# Recognition of LpoB by a minibinder

The site on penicillin-binding protein activator LpoB posed a problem of mixed chemistry. Its strands and neighbouring helix placed backbone groups and charged side chains beside nonpolar surface, and a binder had to compensate for the water it displaced from the polar groups.

Target sequence: MRIFWFALLVLAVSACATQFNAPSPKLDSTKTVYIMPLENQSNMPMAQAQAEQLIASVLAEYGLKVMVYPKLNVNDLQASLEPQQRLAEANKWLSNQANGYVITGSVQEWQYKYGLDGEPAIGVTLTLSTSQGNTLWRGSVSKSGWGRESLSHIALKALENLLDALNWE

Starting sequence of the 71-residue binder: QRFYFTDDGSFVALYNPDDDEELIRQMREAAEEGLSDDQRRNMIKMLRFIIAQRPSPEVIERAEELIRLLQ

Here is the predicted structure of the unmutated complex.
Amino acid sequence: MRIFWFALLVLAVSACATQFNAPSPKLDSTKTVYIMPLENQSNMPMAQAQAEQLIASVLAEYGLKVMVYPKLNVNDLQASLEPQQRLAEANKWLSNQANGYVITGSVQEWQYKYGLDGEPAIGVTLTLSTSQGNTLWRGSVSKSGWGRESLSHIALKALENLLDALNWE
Amino acid sequence: QRFYFTDDGSFVALYNPDDDEELIRQMREAAEEGLSDDQRRNMIKMLRFIIAQRPSPEVIERAEELIRLLQ
Repeated sequence: MRIFWFALLVLAVSACATQFNAPSPKLDSTKTVYIMPLENQSNMPMAQAQAEQLIASVLAEYGLKVMVYPKLNVNDLQASLEPQQRLAEANKWLSNQANGYVITGSVQEWQYKYGLDGEPAIGVTLTLSTSQGNTLWRGSVSKSGWGRESLSHIALKALENLLDALNWE
Repeated sequence: QRFYFTDDGSFVALYNPDDDEELIRQMREAAEEGLSDDQRRNMIKMLRFIIAQRPSPEVIERAEELIRLLQ
């Protein structure tokens, strides 16, 4: 009797694992994608703002309607020094928007590696959620380039590779 | 598969917030089968990114164990 319960649990996990192996659920391309301020965990000031713009550009190339939390007429350096206040203001802005998808996340690496040739290196983690806060998808990308490749080029390629995992219908 | 290497050298990992241990288990299996030097270095970076998200202590411990094996 207990062996049958383990067999049923294994079958249930296998069915969930089959759906779970898909890189993302089917997403509704008619809904707006909101890009929230990313957390900057890197050593590069304003890396999160650059990532936000690149993410919006990639998603717009998919034909999606994208809204980045509007820049206020405030010093971007001050915003990077007060991330909790900026996030609270962004959450208030988001609460006034129509239901859609929400991108949050963090930038872990955004630099040229130490050395004479300086290798560009990018690390980004993104979460896609519903407006209600239900997580639908999470992914991370790490990419390094070679000494003649620019940081912005490597960042764009890394984010294209990451966001390609999303499945829009 | 919870992760893959792209042809242009990106390491992409996909994971649910509640299932980071399965991602690390799959990474360990791939490491045991063999990785190129670039793949190994990028896997170490990804494990560090996971730790930076402040997951459970058990996930941190498993990620750190795998980093030590890869170094």

The structures and outcomes below were model-based predictions, untested by experiment. Each variant was built on the best design so far, and its mutations were carried forward only where stated.

## Asp19 to Gln and Lys45 to Arg

Introduced into the starting design, Asp19 to Gln and Lys45 to Arg produced a large loss in predicted binding. Binder Lys45, on the second helix, had formed a salt bridge with target Glu109, whereas Asp19, on the first, had no lasting partner. The variant could not be placed reliably, so contacts offered no explanation.

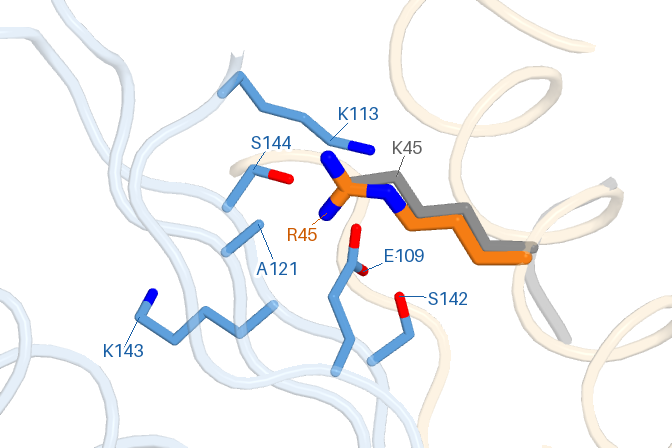
Lys45 to Arg, overlaid on the earlier pose, with the old side chain gray, the new orange, and target residues including Glu109, Lys113 and Ser144 blue. The close-ups each come from a single predicted structure, whose polar contacts are dashed; some don't hold up in repeat predictions, and the text doesn't count them.

## Phe11 to Tyr and Tyr15 to Gly

With Phe11 to Tyr and Tyr15 to Gly, the modelled binder greatly underperformed the starting design. Its Phe11 and Tyr15 had made backbone hydrogen bonds to target Ser142 and Arg138, respectively, with the tyrosine resting against Arg138 and Gly139. No credible complex emerged. Glycine may have cost packing and rigidity, although neither mutation was isolated.

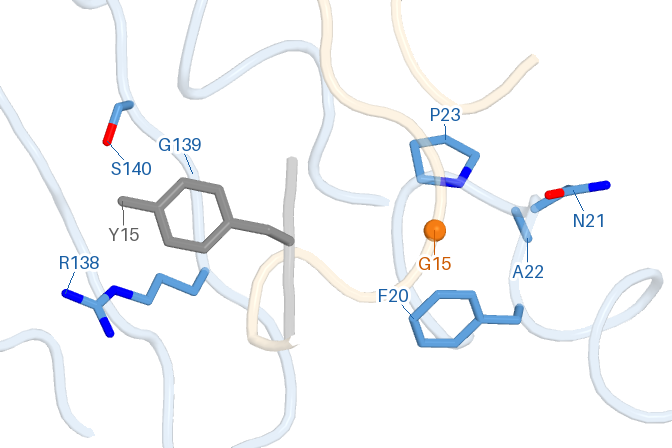
Tyr15 to Gly, overlaid on the earlier pose near target Arg138, Gly139 and Ser140.

## Lys45 to Arg

The binder with Lys45 to Arg alone was expected to bind more avidly than the starting design, and the mutation was kept. Arginine preserved the salt bridge to target Glu109 and a hydrogen bond to Ser144, without lysine's close approach to target Lys113. Its longer reach and delocalized charge plausibly eased that repulsion. This also implicated Asp19 to Gln, alone or in combination, in the earlier loss.

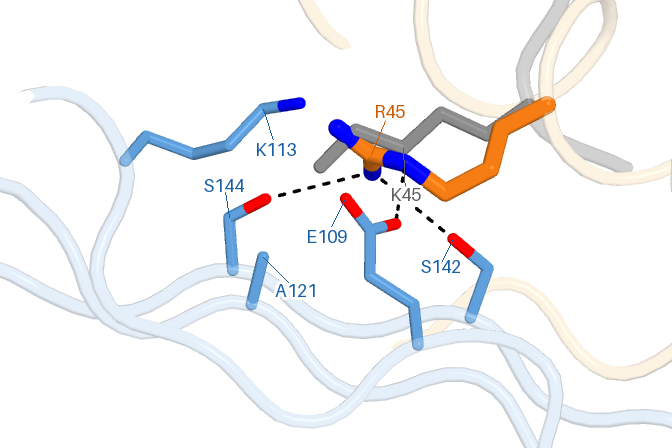
Lys45 to Arg beside target Glu109, Lys113 and Ser144.

## Val12 to Met

The predicted grip of the Val12 to Met variant loosened sharply. On the binder's second strand, valine had nestled against target Val141, Asn161 and Leu162; methionine gave no dependable binding mode. A short, branched residue probably suited both the strand and the available space better.

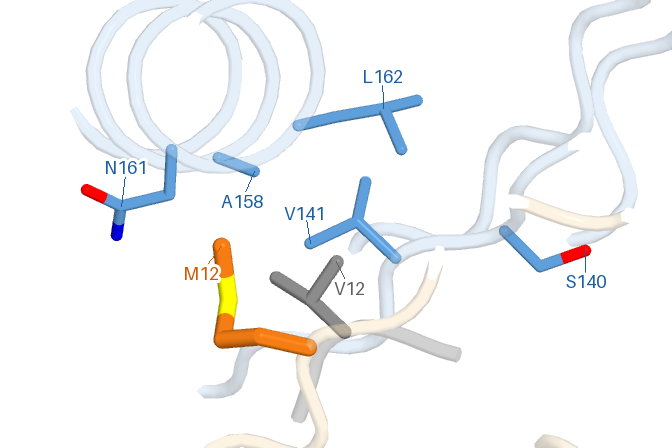
Val12 to Met, overlaid on the earlier pose near target Val141, Asn161 and Leu162.

## Asp20 to Ile

Introduced into the best design so far, Asp20 to Ile produced a large loss in computed binding. Binder Asp20 had made no persistent target contact, and the variant's placement was uncertain. A hydrophobic residue may have been ill suited to this part of the first helix.

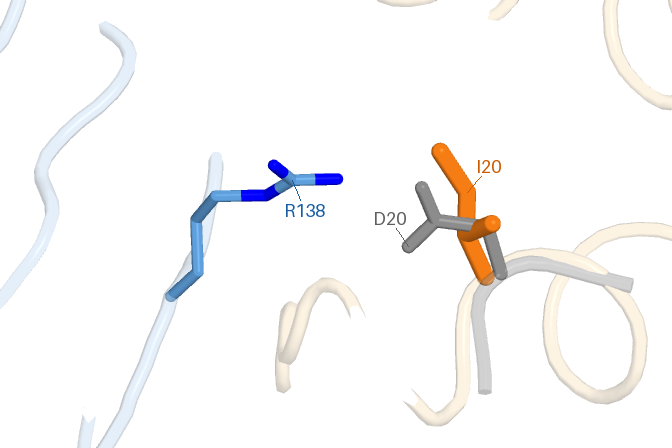
Asp20 to Ile, overlaid on the earlier pose near target Arg138.

## Ser10 to Gly

When Ser10 to Gly was assessed, the modelled binder fell far short of the best design so far. Binder Ser10 had lain against target Asn161 and hydrogen-bonded to it. Glycine lacks the hydroxyl and tends to destabilize strands, either of which might explain why no convincing complex formed.

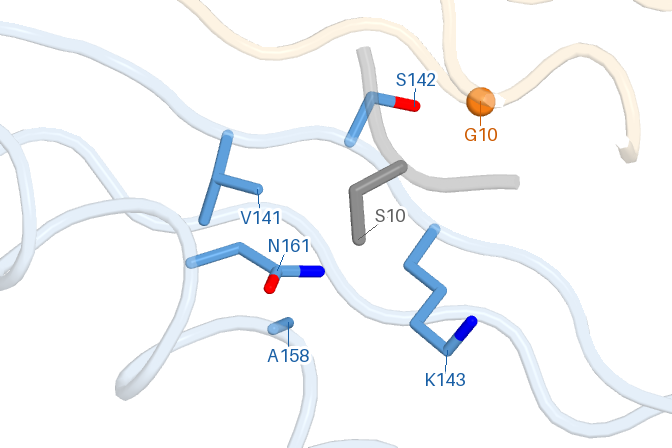
Ser10 to Gly, overlaid on the earlier pose near target Asn161.

## Arg2 to Pro and Thr6 to Ile

The binder with Arg2 to Pro and Thr6 to Ile was expected to bind far less avidly. In its first strand, Arg2 had lacked a steady partner, while Thr6 had hydrogen-bonded to target Asn161. No reliable arrangement remained. Isoleucine removed a hydroxyl and proline a backbone hydrogen-bond donor, so either could have been responsible.

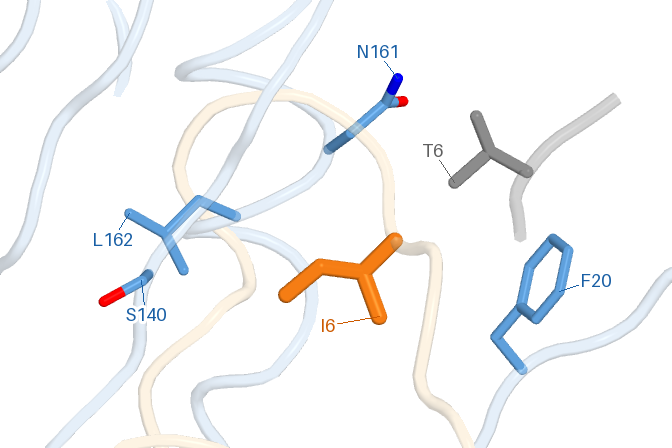
Thr6 to Ile, overlaid on the earlier pose near target Asn161 and Leu162.

## Arg2 to Asn and Asp20 to Glu

With Arg2 to Asn and Asp20 to Glu, the predicted grip tightened, and both were retained. Neither position had steadily engaged the target. Now Asn2 grazed target Asn21 and Ala22, and Glu20 formed a salt bridge with target Arg138. Glutamate's extra methylene perhaps supplied the reach, though the contributions were not separated. Binder Leu14 also gained packing against target Phe20, while Val12 lost it against target Leu162.

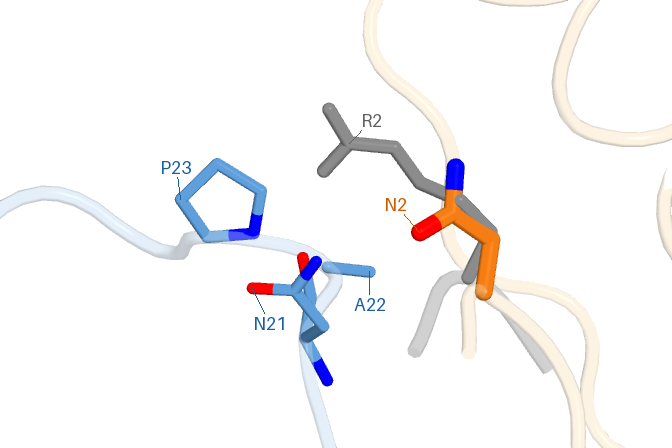
Arg2 to Asn beside target Asn21, Ala22 and Pro23.

## Leu14 to Val

Leu14 to Val produced essentially no net change in predicted binding and was not kept. The smaller side chain still met target Ala22 and Trp137 but relinquished Phe20 and Ala165. Binder Val12 regained contact with target Leu162, which may have compensated.

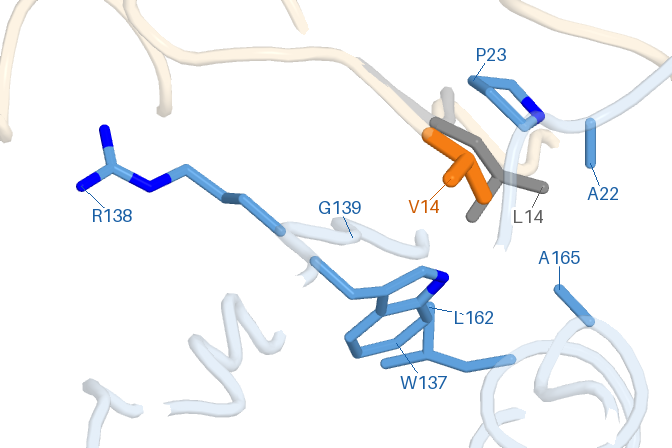
Leu14 to Val beside target Ala22, Trp137 and Ala165.

## Gln1 to His

With Gln1 to His, the modelled binder greatly underperformed the best design so far. Its terminal glutamine had shared a backbone hydrogen bond with target Asn21, and the variant had no well-defined position. Histidine offers the same backbone groups, so that contact did not explain the loss.

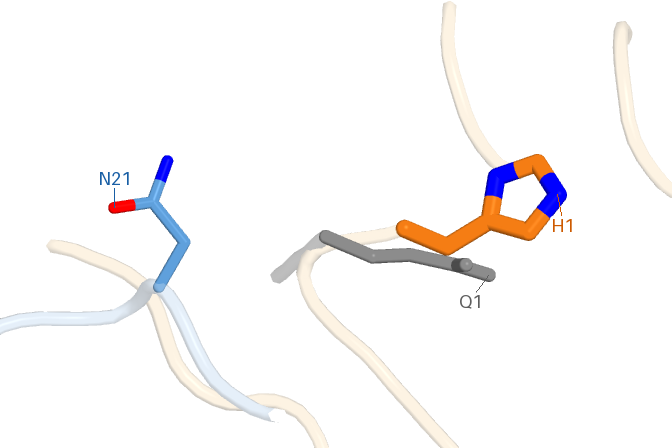
Gln1 to His, overlaid on the earlier pose near target Asn21.

## Ala13 to Gly and Glu20 to Leu

The binder with Ala13 to Gly and Glu20 to Leu was predicted to bind much less avidly. Its Ala13 had paired with the backbone of target Ser140, and Glu20 with the charge of target Arg138. The new complex was uncertain. A more flexible strand, the missing carboxylate, or both could have been the cause.

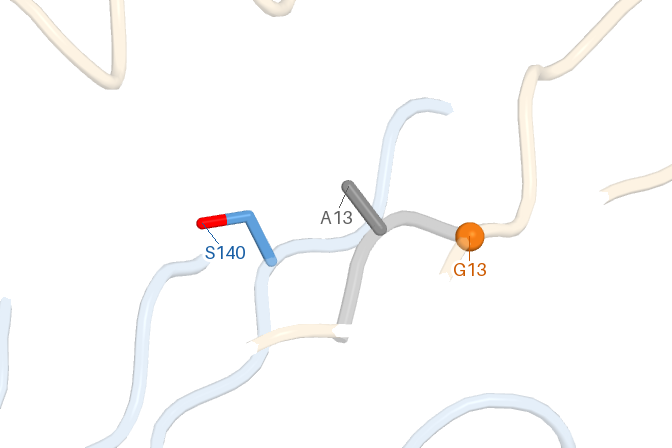
Ala13 to Gly, overlaid on the earlier pose near target Ser140.

## Phe11 to Ser and Phe49 to His

The computed grip of the variant with Phe11 to Ser and Phe49 to His loosened greatly. Binder Phe11 had bonded to the backbone of target Ser142, while Phe49 covered target Gln108, Glu109, Gly123 and Ser142. No trustworthy placement survived. The smaller, more polar histidine may have covered this patch poorly, though serine could also have contributed.

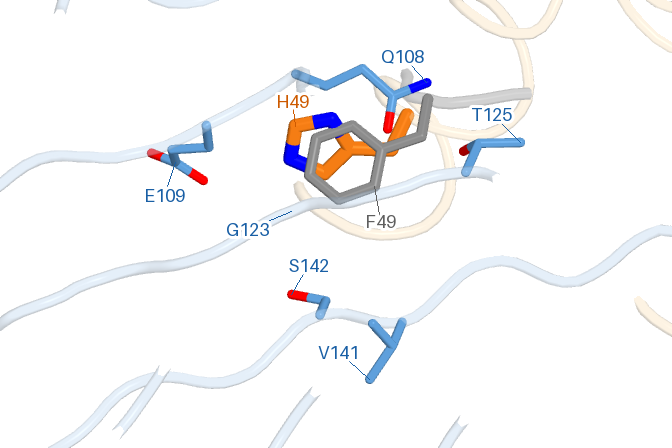
Phe49 to His, overlaid on the earlier pose near target Gln108, Gly123 and Ser142.

## Asp8 to Ala and Gly9 to Ser

Introduced together, Asp8 to Ala and Gly9 to Ser produced a large loss in predicted binding. Binder Asp8 had made a salt bridge to target Lys143 and a hydrogen bond to Asn161; Gly9 had only brushed the target. The variant found no clear orientation, perhaps because alanine removed the charge or serine strained the adjoining loop.

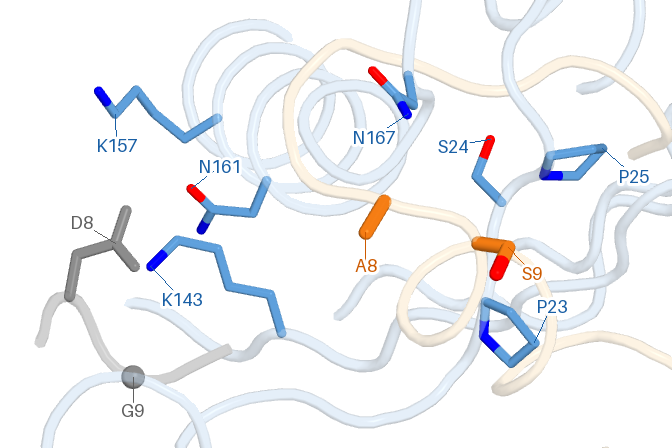
Asp8 to Ala and Gly9 to Ser, overlaid on the earlier pose near target Lys143 and Asn161.

## Ala13 to Phe and Tyr15 to Phe

When Ala13 to Phe and Tyr15 to Phe were assessed, the modelled binder fell far below the best design so far. Both positions kept their backbone bonds, and Phe15 lay against target Thr125, Arg138, Gly139 and Ser140, but tyrosine's hydrogen bond to Ser140 disappeared. Binder Leu14 left target Phe20, and binder Gln53 switched its hydrogen bond from target Ser106 to Arg138. The missing hydroxyl or the bulk at position 13 may have outweighed the added packing.

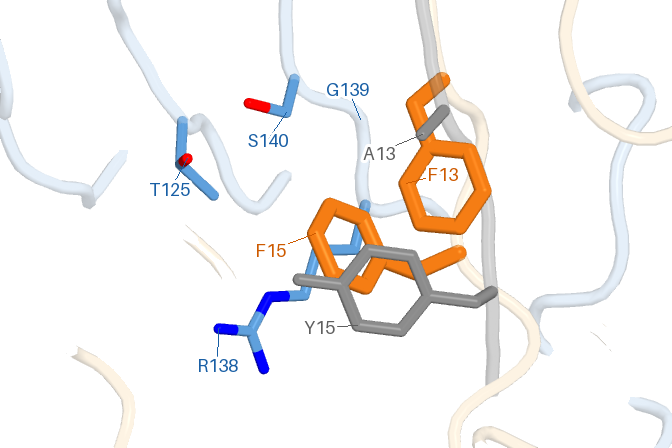
Ala13 to Phe and Tyr15 to Phe near target Arg138 and Ser140, with the old binder overlaid on the new pose.

## Asp8 to Ser and Ala13 to Tyr

The binder with Asp8 to Ser and Ala13 to Tyr was expected to bind far less avidly. Serine could not reproduce the salt bridge to target Lys143, and tyrosine may have crowded the backbone pairing at target Ser140. Both readings agreed with earlier variants, but no dependable structure distinguished them.

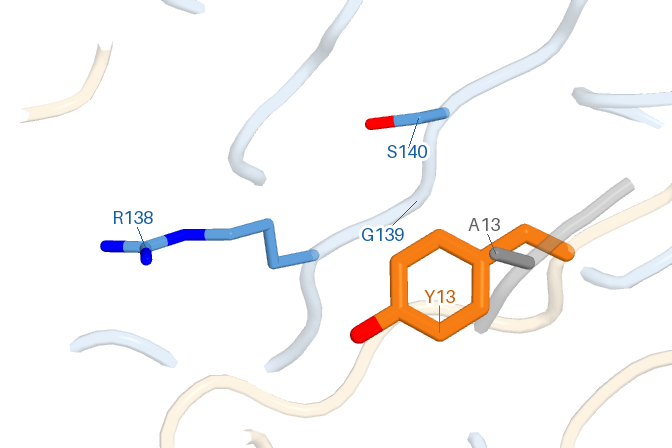
Ala13 to Tyr, overlaid on the earlier pose near target Arg138, Gly139 and Ser140.

## Ser10 to Val and Gln53 to Tyr

With Ser10 to Val and Gln53 to Tyr, the predicted grip loosened sharply. The original residues had hydrogen-bonded to target Asn161 and Ser106, respectively; the new contacts could not be established. Valine, like glycine, lacked serine's hydroxyl, although the bulky tyrosine may also have mattered.

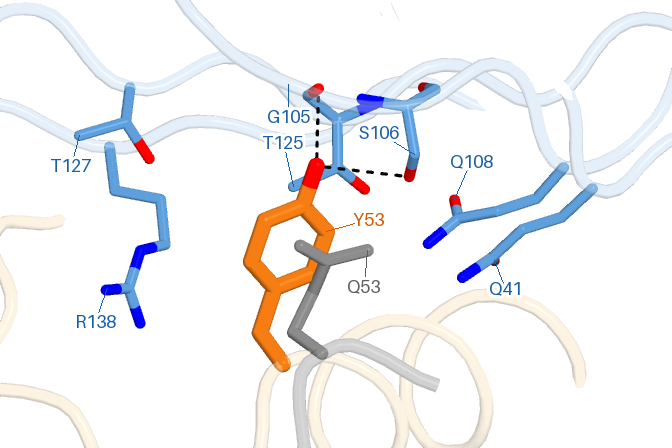
Gln53 to Tyr beside target Ser106, Thr125 and Arg138.

## Phe11 to Met and Pro17 to Thr

Introduced into the best design so far, Phe11 to Met and Pro17 to Thr produced a gain in predicted binding, and both were kept. Met11 preserved the backbone bond to target Ser142. Pro17 had leaned on target Thr135, whereas Thr17 only skimmed target Arg138.

Elsewhere, binder Val12 gained packing against target Val141 and Leu162, and binder Arg41 formed a salt bridge with target Glu119, while Gln53 lost its bond to target Ser106. The benefit may therefore have come from a resettling of the interface, attributable to neither mutation alone.

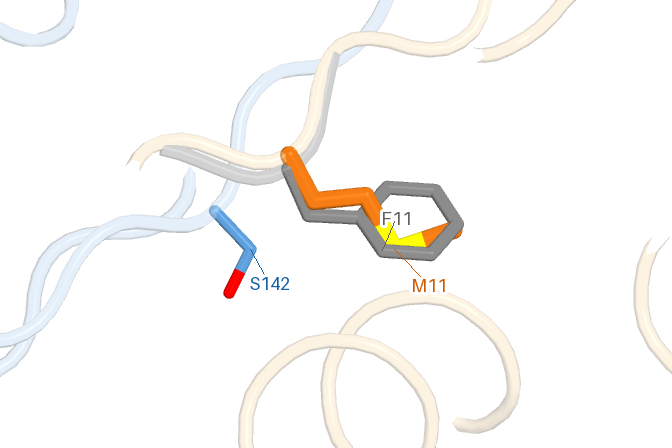
Phe11 to Met beside target Ser142.

## Arg45 to His and Gln53 to Lys

With Arg45 to His and Gln53 to Lys, the modelled binder underperformed the best design so far. The salt bridge from Arg45 to target Glu109 and the hydrogen bond from Gln53 to target Arg138 gave way to glancing contacts. Histidine was probably too short and too weakly charged, and lysine may have been repelled by Arg138.

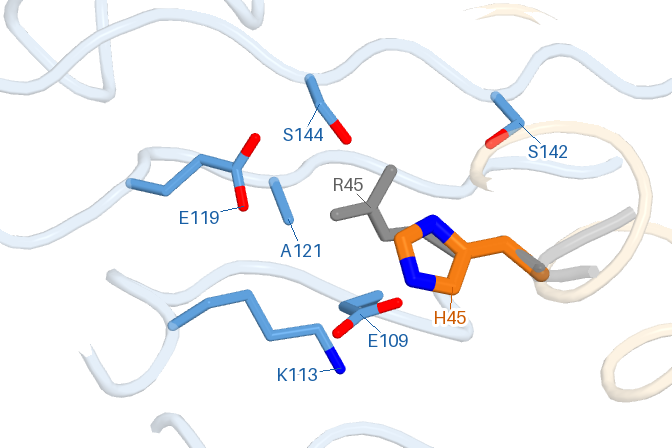
Arg45 to His beside target Glu109, Lys113 and Ser144.

## The resulting design and the site's preferences

The best design overall combined Arg2 to Asn, Phe11 to Met, Pro17 to Thr, Asp20 to Glu and Lys45 to Arg. It was predicted to bind far better than the start, through a confidently modelled interface.

Final sequence: QNFYFTDDGSMVALYNTDDEEELIRQMREAAEEGLSDDQRRNMIRMLRFIIAQRPSPEVIERAEELIRLLQ

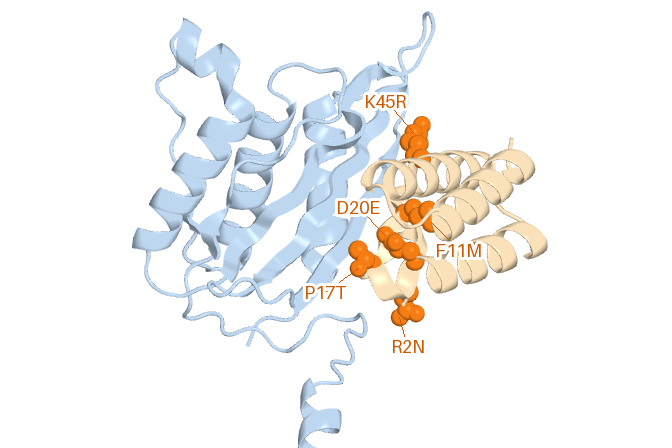
The final complex, with the target pale blue, the binder pale orange and side chains that differ from the start as orange spheres.

The predictions favored a binder whose backbone at positions 11, 13 and 15 paired with target Ser142, Ser140 and Arg138. Along this stretch they preferred compact valine at 12, accepted methionine at 11, and tolerated leucine or valine at 14. Small hydroxyl-bearing residues at 6 and 10 met target Asn161, and phenylalanine at 49 covered the surface around target Gly123. Complementary charges completed the fit: arginine at 45 for target Glu109, aspartate at 8 for target Lys143, and glutamate at 20 near target Arg138, although that last salt bridge was not among the final contacts.

The predictions disfavored histidine at binder position 1, glycine at 10, methionine at 12 and a hydrophobic residue at 20. Less certainly, because the mutations came in pairs, they argued against glycine or aromatic bulk in place of alanine at 13, and against giving up the hydroxyl at 6, the acid at 8 or 19, tyrosine at 15 or phenylalanine at 49.